Q: How does a small protein cover a site where oily side chains lie among charged and polar groups, without stranding those groups away from water? That is the problem this tail assembly chaperone poses.

The target sequence: MLQLRVVLEEYFDEKKNEFIEKTHVLRLEHSLVSLSKWEEKFEKPFLSKEEKSTDEIFAYVQMMDLDENTPPLVYLKLSPQDYEAINTHINAKKTATWFTKPENKKKSTQTITSELIYYWMTSYEIPWVAENWHLNRLFTLIDVFNEERRAAESKTGGKSVNKQTRTKAESIAAERRALNEQRRQQLNTTG

The starting minibinder: SDFFPLDAAEVIALNLKQMARYLRANGDTPEARRQYRELVEYFRERYPDFREILRRFGLEDLELD

Co-folded model of the target and the binder:
Amino acid sequence: MLQLRVVLEEYFDEKKNEFIEKTHVLRLEHSLVSLSKWEEKFEKPFLSKEEKSTDEIFAYVQMMDLDENTPPLVYLKLSPQDYEAINTHINAKKTATWFTKPENKKKSTQTITSELIYYWMTSYEIPWVAENWHLNRLFTLIDVFNEERRAAESKTGGKSVNKQTRTKAESIAAERRALNEQRRQQLNTTG
Amino acid sequence: SDFFPLDAAEVIALNLKQMARYLRANGDTPEARRQYRELVEYFRERYPDFREILRRFGLEDLELD
Repeated sequence: MLQLRVVLEEYFDEKKNEFIEKTHVLRLEHSLVSLSKWEEKFEKPFLSKEEKSTDEIFAYVQMMDLDENTPPLVYLKLSPQDYEAINTHINAKKTATWFTKPENKKKSTQTITSELIYYWMTSYEIPWVAENWHLNRLFTLIDVFNEERRAAESKTGGKSVNKQTRTKAESIAAERRALNEQRRQQLNTTG
Repeated sequence: SDFFPLDAAEVIALNLKQMARYLRANGDTPEARRQYRELVEYFRERYPDFREILRRFGLEDLELD
């Protein structure tokens, strides 16, 4: 979540001998929710390489708003520095996980849309609350699932069909749940 | 950045264009005109190249005074 303090007005208070700012605090998130709203409105992929118009950019910044009643004037007073902070937040990795062997993205021509991301969430049984996470955090979790599935398939040497792939994924999930329960029991005995 | 490659001039022009659209959509009232004038003065005070920005983006008609 990004918090921005937007200065609406600035006064010199002669009693306090200091400048006083009237501000509004925006709470913004670059999430699957904001992405989905933008794609619904503009009927095109947000994550495409196509350059966005200023109208499309302005709309997305407002769709990132986590509050229901933000006055429209607040968004008209965003500074260039505020837009830079928004860009930095959107590009933030939001993860401690690193992949040392990235797939060759040069071969991928598929443009990711919000429905595809929801499909991945559903397929991996990721809790629905993850739609509110920073999008890069969600992508990293999905990439972890994809890498674990590839590792399991290579270990078995089998070509997967959809049903067999789900069975293997369910077995990996069951092992992880069992490991997590073992760790929880160990923490309870020590604590 | 890959998503929002706006420089400072483009941000100011964006804000002024959106304000002009807001006034057009919500009626030309004295309150709306005052808010518009205050926004123009807000950017004029903060950006020494404000008039050059107006010329670059074709917004010279926003100079009410």

A: Every structure and binding effect here comes from computation, not measurement. In the starting model, the binder's opening loop sets Phe4 among target Ile57, Tyr60, Val61, Ile86 and Ile90. Its first helix runs past target Pro80, Tyr83, Phe58 and Leu76, with binder Asn15 hydrogen-bonding to the backbone of target Leu76 and Leu78. All mutations are in the binder.

Q: Gln18 hydrogen-bonds to target Asp55 and lies against Phe58, while binder Tyr42 grazes target Val7 and Lys77. Does the p.Gln18Glu, p.Tyr42Ala mutant lose affinity?

A: Yes, predicted affinity is lost, so the starting design remains the current lead. Glu18 touches target Phe58 and Leu76 but brings negative charge beside Asp55, and binder Ala42 makes no lasting contact. Repulsion replacing a hydrogen bond is a plausible cause, though either mutation could contribute.

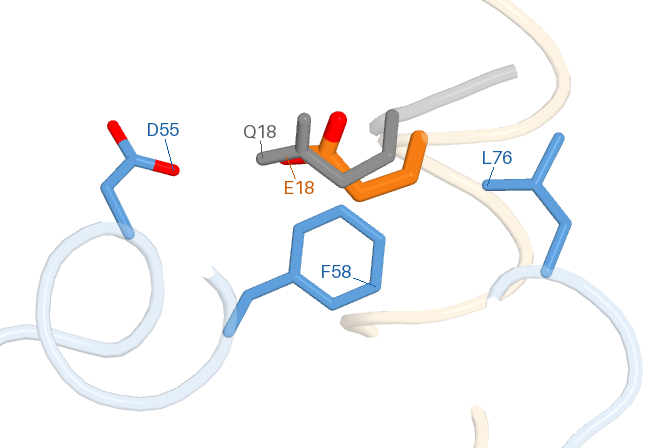
The p.Gln18Glu site, with the old side chain in gray, the new one in orange, and target Asp55, Phe58 and Leu76 in blue. Each close-up shows one of several predicted models, with close polar atoms joined by dashes; the description keeps to bonds found in a majority of the models.

Q: In the first helix, Val11 rests against target Pro80 and Tyr83, and Leu14 against target Thr54 and Phe58. Does p.Val11Arg with p.Leu14Lys bind more tightly than the current lead?

A: No; predicted binding is far weaker, and the binder cannot be placed reliably. Long, charged side chains probably pay too much to shed water on this largely nonpolar surface.

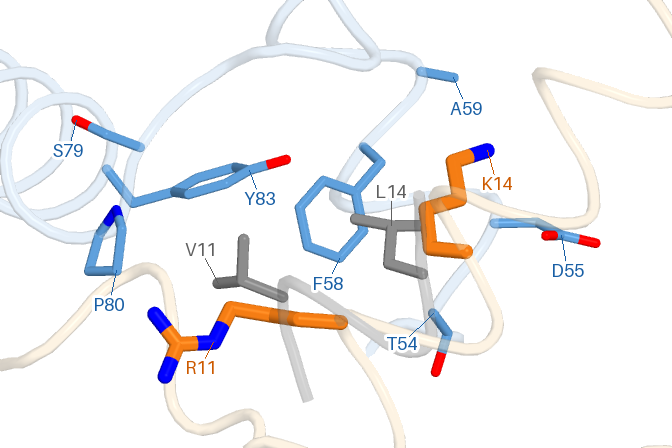
Mutations p.Val11Arg and p.Leu14Lys, shown with target Thr54, Phe58, Pro80 and Tyr83.

Q: Phe3 touches target Phe46 and Ile90, Met19 touches target Leu76, and Tyr22 has no steady partner. How would p.Phe3Pro, p.Met19Phe and p.Tyr22Trp change engagement?

A: They strengthen modelled engagement, and this mutant becomes the current lead. Pro3 meets target Asn87 and Ile90, Phe19 spans target Leu73 and Leu76, and Trp22 also reaches target Leu73. Binder Ser1 gains a backbone hydrogen bond to target Asn91. Proline may steady the loop while the rings cover more oily surface, but their shares cannot be separated.

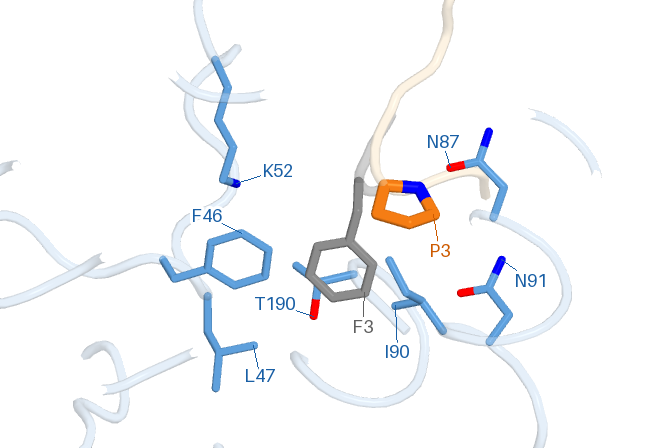
The p.Phe3Pro site, with target Phe46, Asn87, Ile90 and Asn91.

Q: Phe43 in the second helix and Arg51 in the third have no lasting target contacts. Tell me if p.Phe43Tyr with p.Arg51Asp compromises binding.

A: It doesn't; it strengthens predicted binding, and both mutations are carried forward. Tyr43 only brushes target Leu76, and Asp51 finds no steady partner, so the contacts do not explain the gain.

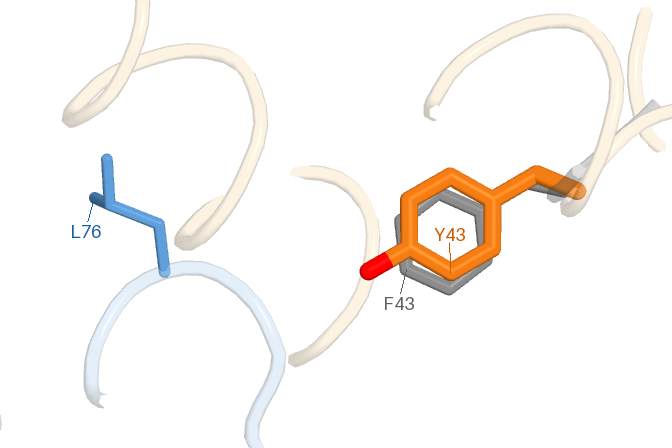
Mutation p.Phe43Tyr beside target Leu76.

Q: Ser1 bonds through the backbone to target Asn91, while Leu23 sits outside the interface. Does the p.Ser1Gln, p.Leu23Ile mutant lose affinity?

A: No, computed affinity is about the same, and the current lead stays. Gln1 keeps the bond, and Ile23 gains no contact. A backbone interaction presumably cares little about the attached side chain.

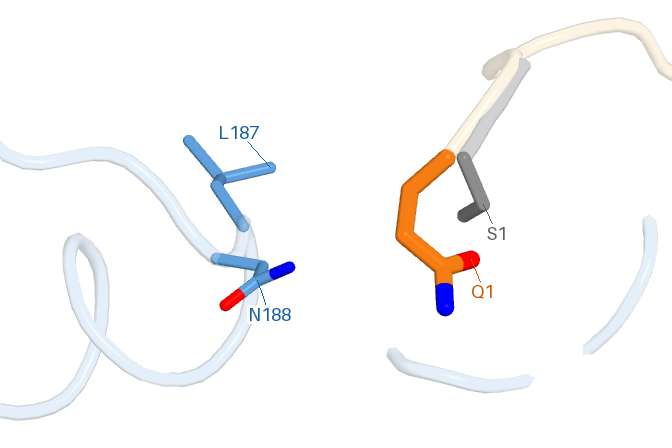
The p.Ser1Gln site, with target Leu187 and Asn188.

Q: Asp2 in the opening loop leans on target Asn87, and Ala8 in the first helix on target Pro80. Does p.Asp2Ile with p.Ala8Phe bind more tightly?

A: No; binding is predicted to be much weaker. Phe8 still meets target Pro80, while Ile2 touches target Leu47 and takes over the backbone bond to Asn91 from binder Ser1. Pro3 loses target Asn87 and Ile90. The loop appears to have shifted, which either the new oily residue or the bulky ring might provoke.

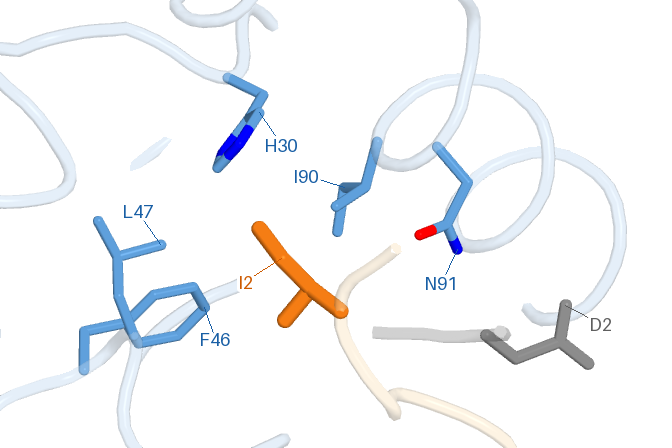
Mutation p.Asp2Ile, with the old binder laid onto the new pose near target Leu47, Ile90 and Asn91.

Q: Leu14 covers target Thr54 and Phe58, and Arg21, further along the helix, forms a salt bridge with target Asp55. How would p.Leu14Thr and p.Arg21Ser change engagement?

A: They weaken it in the model. Thr14 keeps only target Phe58, and Ser21 has no steady contact. Reduced nonpolar coverage and the missing charge pair could both matter.

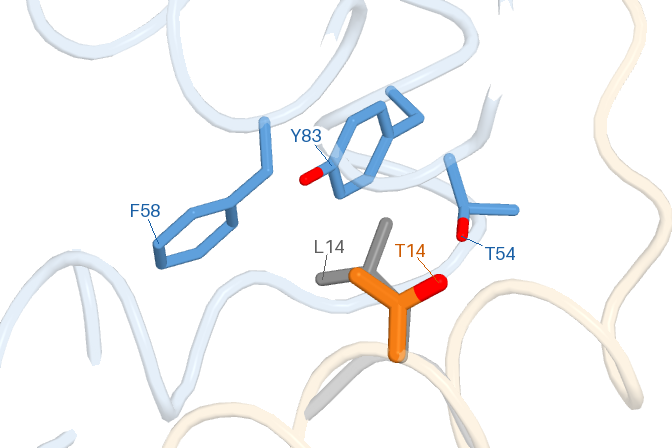
The p.Leu14Thr site, with target Thr54, Phe58 and Tyr83.

Q: In the second helix, Ala32 has no regular partner, and Tyr42 now skims target Glu10. Tell me if p.Ala32Arg with p.Tyr42Glu compromises binding.

A: It doesn't; predicted binding strengthens, and both join the current lead. Neither new side chain holds onto the target, and binder Glu31 comes near the like charge of target Glu9. These contacts leave the improvement unexplained.

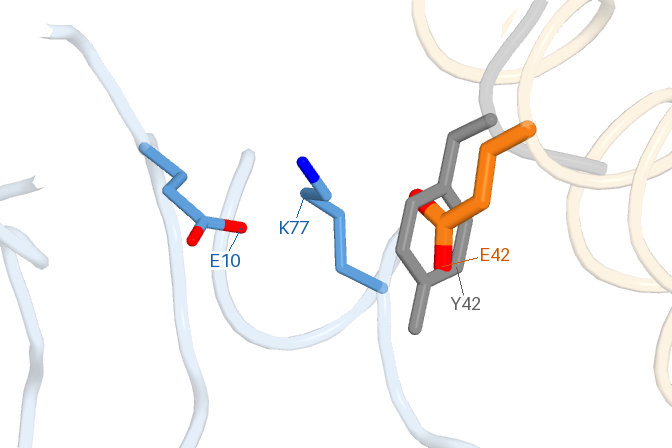
Mutation p.Tyr42Glu, shown with target Glu10 and Lys77.

Q: Pro3 sits against target Asn87 and Ile90, and Tyr43 brushes target Leu76. Does reverting both, with p.Pro3Phe and p.Tyr43Phe, lose affinity?

A: Yes, a great deal of predicted affinity is lost. Phe3 reaches target Phe46, Lys52 and Ile90, but binder Phe4 loses the contact it had acquired with target Phe46, and Phe43 has no steady partner. The neighboring loop rings may compete for one surface, although losing the tyrosine hydroxyl could also count.

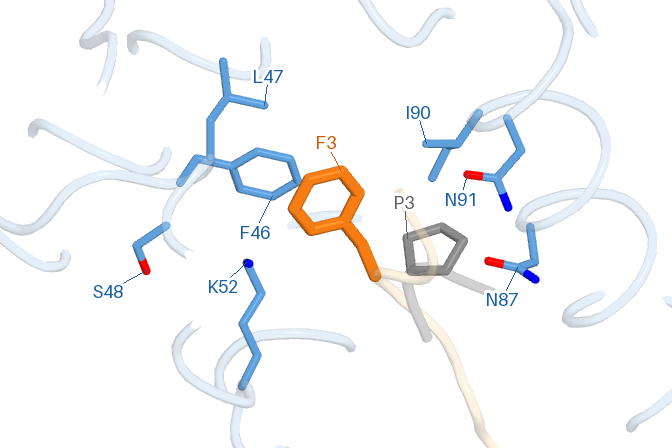
The p.Pro3Phe site, with target Phe46, Lys52, Asn87 and Ile90.

Q: Ser1 has its backbone bond to target Asn91, and Val11 nestles against target Pro80 and Tyr83. Does p.Ser1Thr with p.Val11Ile bind more tightly?

A: No, modelled binding is essentially unchanged, and neither is kept. Both new residues retain the old partners. Isoleucine is branched and nonpolar like valine, and the site seems to accept its extra carbon without rewarding it.

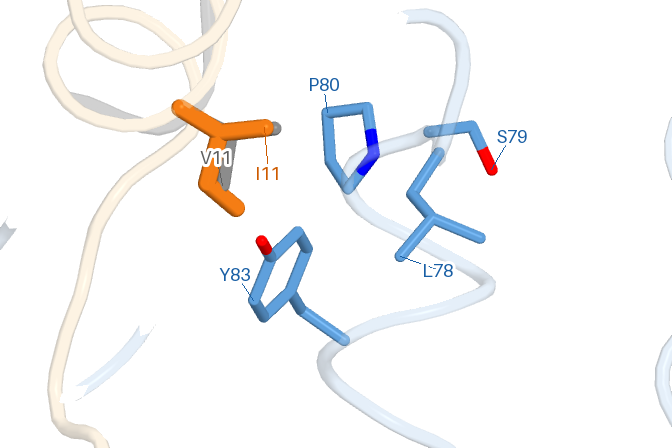
Mutation p.Val11Ile beside target Pro80 and Tyr83.

Q: Leu6 in the loop contacts target Ile57 and Tyr83, while Phe19 spans target Leu73 and Leu76. How would p.Leu6Phe and p.Phe19Leu change engagement?

A: They sharply weaken predicted engagement. Phe6 keeps the same partners, but Leu19 misses target Leu73. Binder Ser1, Pro3 and Phe4 also lose target Asn91, Asn87 and Phe46, respectively. The larger residue may dislodge the loop while the smaller one loosens the helix's hold.

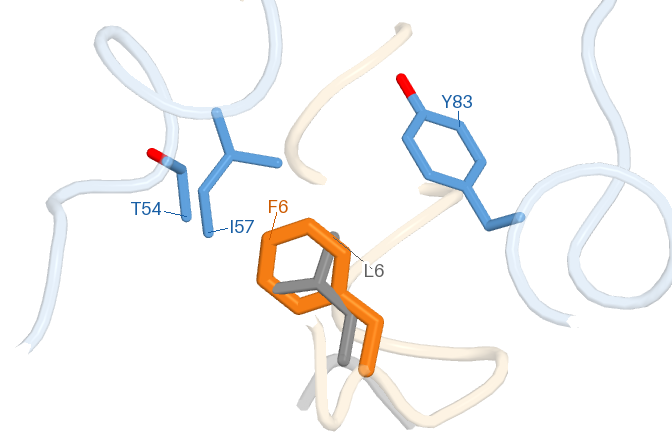
The p.Leu6Phe site, with target Thr54, Ile57 and Tyr83.

Q: Val11 meets target Pro80 and Tyr83, Arg21 pairs with target Asp55, and Tyr43 grazes target Leu76. Does the p.Val11Pro, p.Arg21Tyr, p.Tyr43Met mutant lose affinity?

A: Yes, expected affinity falls steeply, and no trustworthy arrangement of the complex emerges. Proline within a helix lacks the backbone hydrogen needed for helical bonding, and tyrosine cannot replace a positive charge. Both are reasonable suspects, but no mutation is isolated.

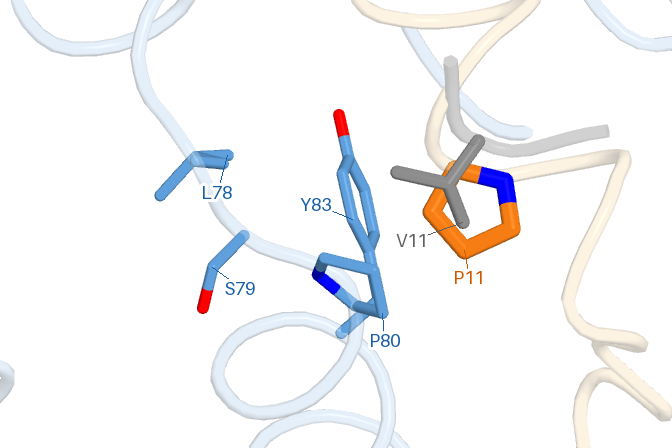
Mutation p.Val11Pro, shown with target Pro80 and Tyr83.

Q: Ser1 still bonds to target Asn91, and Phe19 covers target Leu73 and Leu76. Tell me if p.Ser1Gln with p.Phe19Met compromises binding.

A: Yes, predicted binding is compromised, even though both positions keep their partners and binder Gln35 gains contact with target Leu73. Since p.Ser1Gln appeared earlier in a neutral mutant, suspicion falls on methionine. A flexible chain may cover those leucines less effectively than a rigid ring.

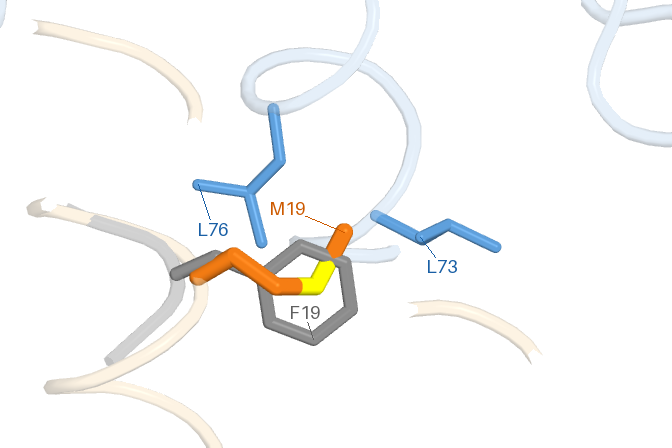
The p.Phe19Met site, with target Leu73 and Leu76.

Q: Phe4 sits among target Phe46, Ile57, Tyr60, Val61, Ile86 and Ile90, with a backbone bond to Asn87. Binder Glu42 has no steady partner, and Tyr43 skims target Leu76. Does combining p.Phe4Trp, p.Glu42Asp and p.Tyr43Phe tighten binding?

A: No; computed binding is far weaker. Trp4 loses target Ile86 and the Asn87 bond, while binder Asp42 and Phe43 make no lasting contacts. Hydrogen bonds from Ser1 to target Asn91 and from Asn15 to target Leu76 also disappear. Tryptophan may be too large to seat properly, though the other mutations could share the blame.

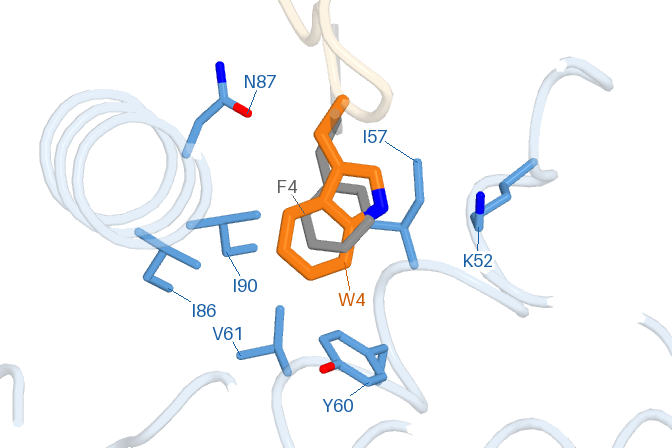
Mutation p.Phe4Trp among target Ile57, Tyr60, Val61, Ile86, Asn87 and Ile90.

Q: Leu14 lies on target Thr54 and Phe58. In the second helix, Arg34 lightly touches target Glu9, and Leu39 grazes target Leu76 and Lys77. How would p.Leu14Ile, p.Arg34Met and p.Leu39Gly change engagement?

A: They weaken modelled engagement. Ile14 keeps the same partners, while Met34 and Gly39 lose the faint contacts. Glycine might destabilize the helix, or isoleucine's branching might fit less well; the contacts do not settle it.

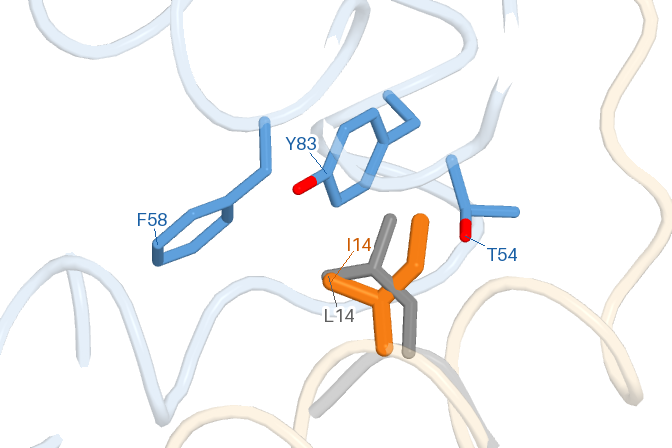
The p.Leu14Ile site, with target Thr54, Phe58 and Tyr83.

Q: Ala8 rests on target Pro80, which binder Tyr47 just reaches from a loop, and Glu42 lacks a target partner. Tell me if p.Ala8Ser, p.Glu42Pro and p.Tyr47Gln compromise binding.

A: Yes, severely, according to the prediction. Ser8 still meets target Pro80, Pro42 and Gln47 have no steady contact, and binder Trp22 loses a contact with target Leu76. Proline may distort the second helix, and the polar replacements may suit the surface around target Pro80 poorly.

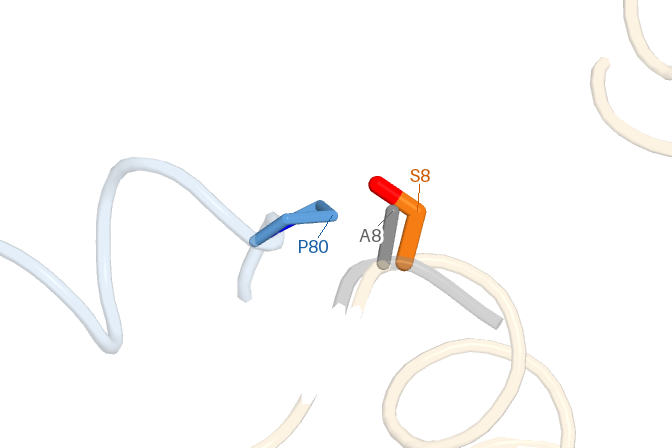
Mutation p.Ala8Ser beside target Pro80.

Q: Phe19 lies across target Leu73 and Leu76, and Arg21 pairs with target Asp55. Does the p.Phe19Val, p.Arg21Glu mutant lose affinity?

A: Yes, predicted affinity drops greatly. Val19 reaches only target Leu76, and Glu21 makes no lasting contact. The likely cost combines reduced nonpolar coverage with an acid where the target offers another acid.

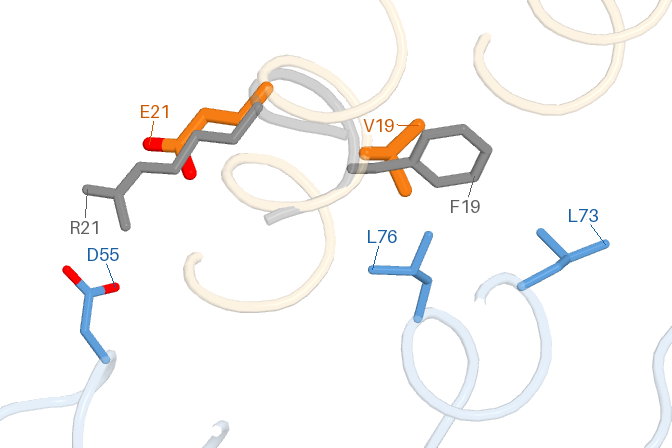
Mutations p.Phe19Val and p.Arg21Glu, with target Asp55, Leu73 and Leu76.

Q: Which design comes out best overall?

A: The one carrying p.Phe3Pro, p.Met19Phe, p.Tyr22Trp, p.Ala32Arg, p.Tyr42Glu, p.Phe43Tyr and p.Arg51Asp. It is predicted to bind far better than the start, with a confidently modelled interface.

Its sequence: SDPFPLDAAEVIALNLKQFARWLRANGDTPERRRQYRELVEEYRERYPDFDEILRRFGLEDLELD

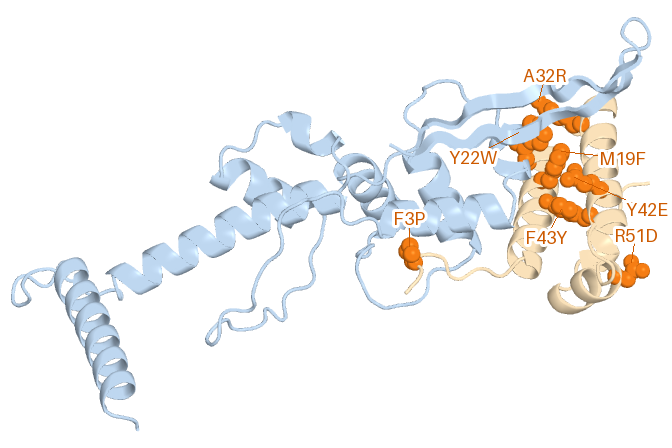
The whole final complex, with the target pale blue, the binder pale orange, and side chains that differ from the start as orange spheres.

Q: What does this target want from a binder?

A: The predictions favor a closely fitted loop followed by a helix with a nonpolar face. In the binder's loop, that means proline at 3, phenylalanine in the hydrophobic pocket at 4 and leucine at 6, with backbone bonds to target Asn87 and Asn91. Along the helix, they favor small alanine at 8, valine or isoleucine at 11, leucine at 14, and aromatic rings at 19 and 22 over target Pro72, Leu73 and Leu76.

The polar groups have matching partners: binder Asn15 bonds to the target backbone, while neutral Gln18 and positive Arg21 engage target Asp55. Binder Arg32, Glu42, Tyr43 and Asp51 accompany predicted gains without a clear interface role.

Because the mutations come in groups, the warnings are inferences too. The predictions disfavor acids at 18 or 21, charges at 11 and 14, bulkier rings at 4, 6 or 8, smaller nonaromatic residues at 19, and proline or glycine within the helices.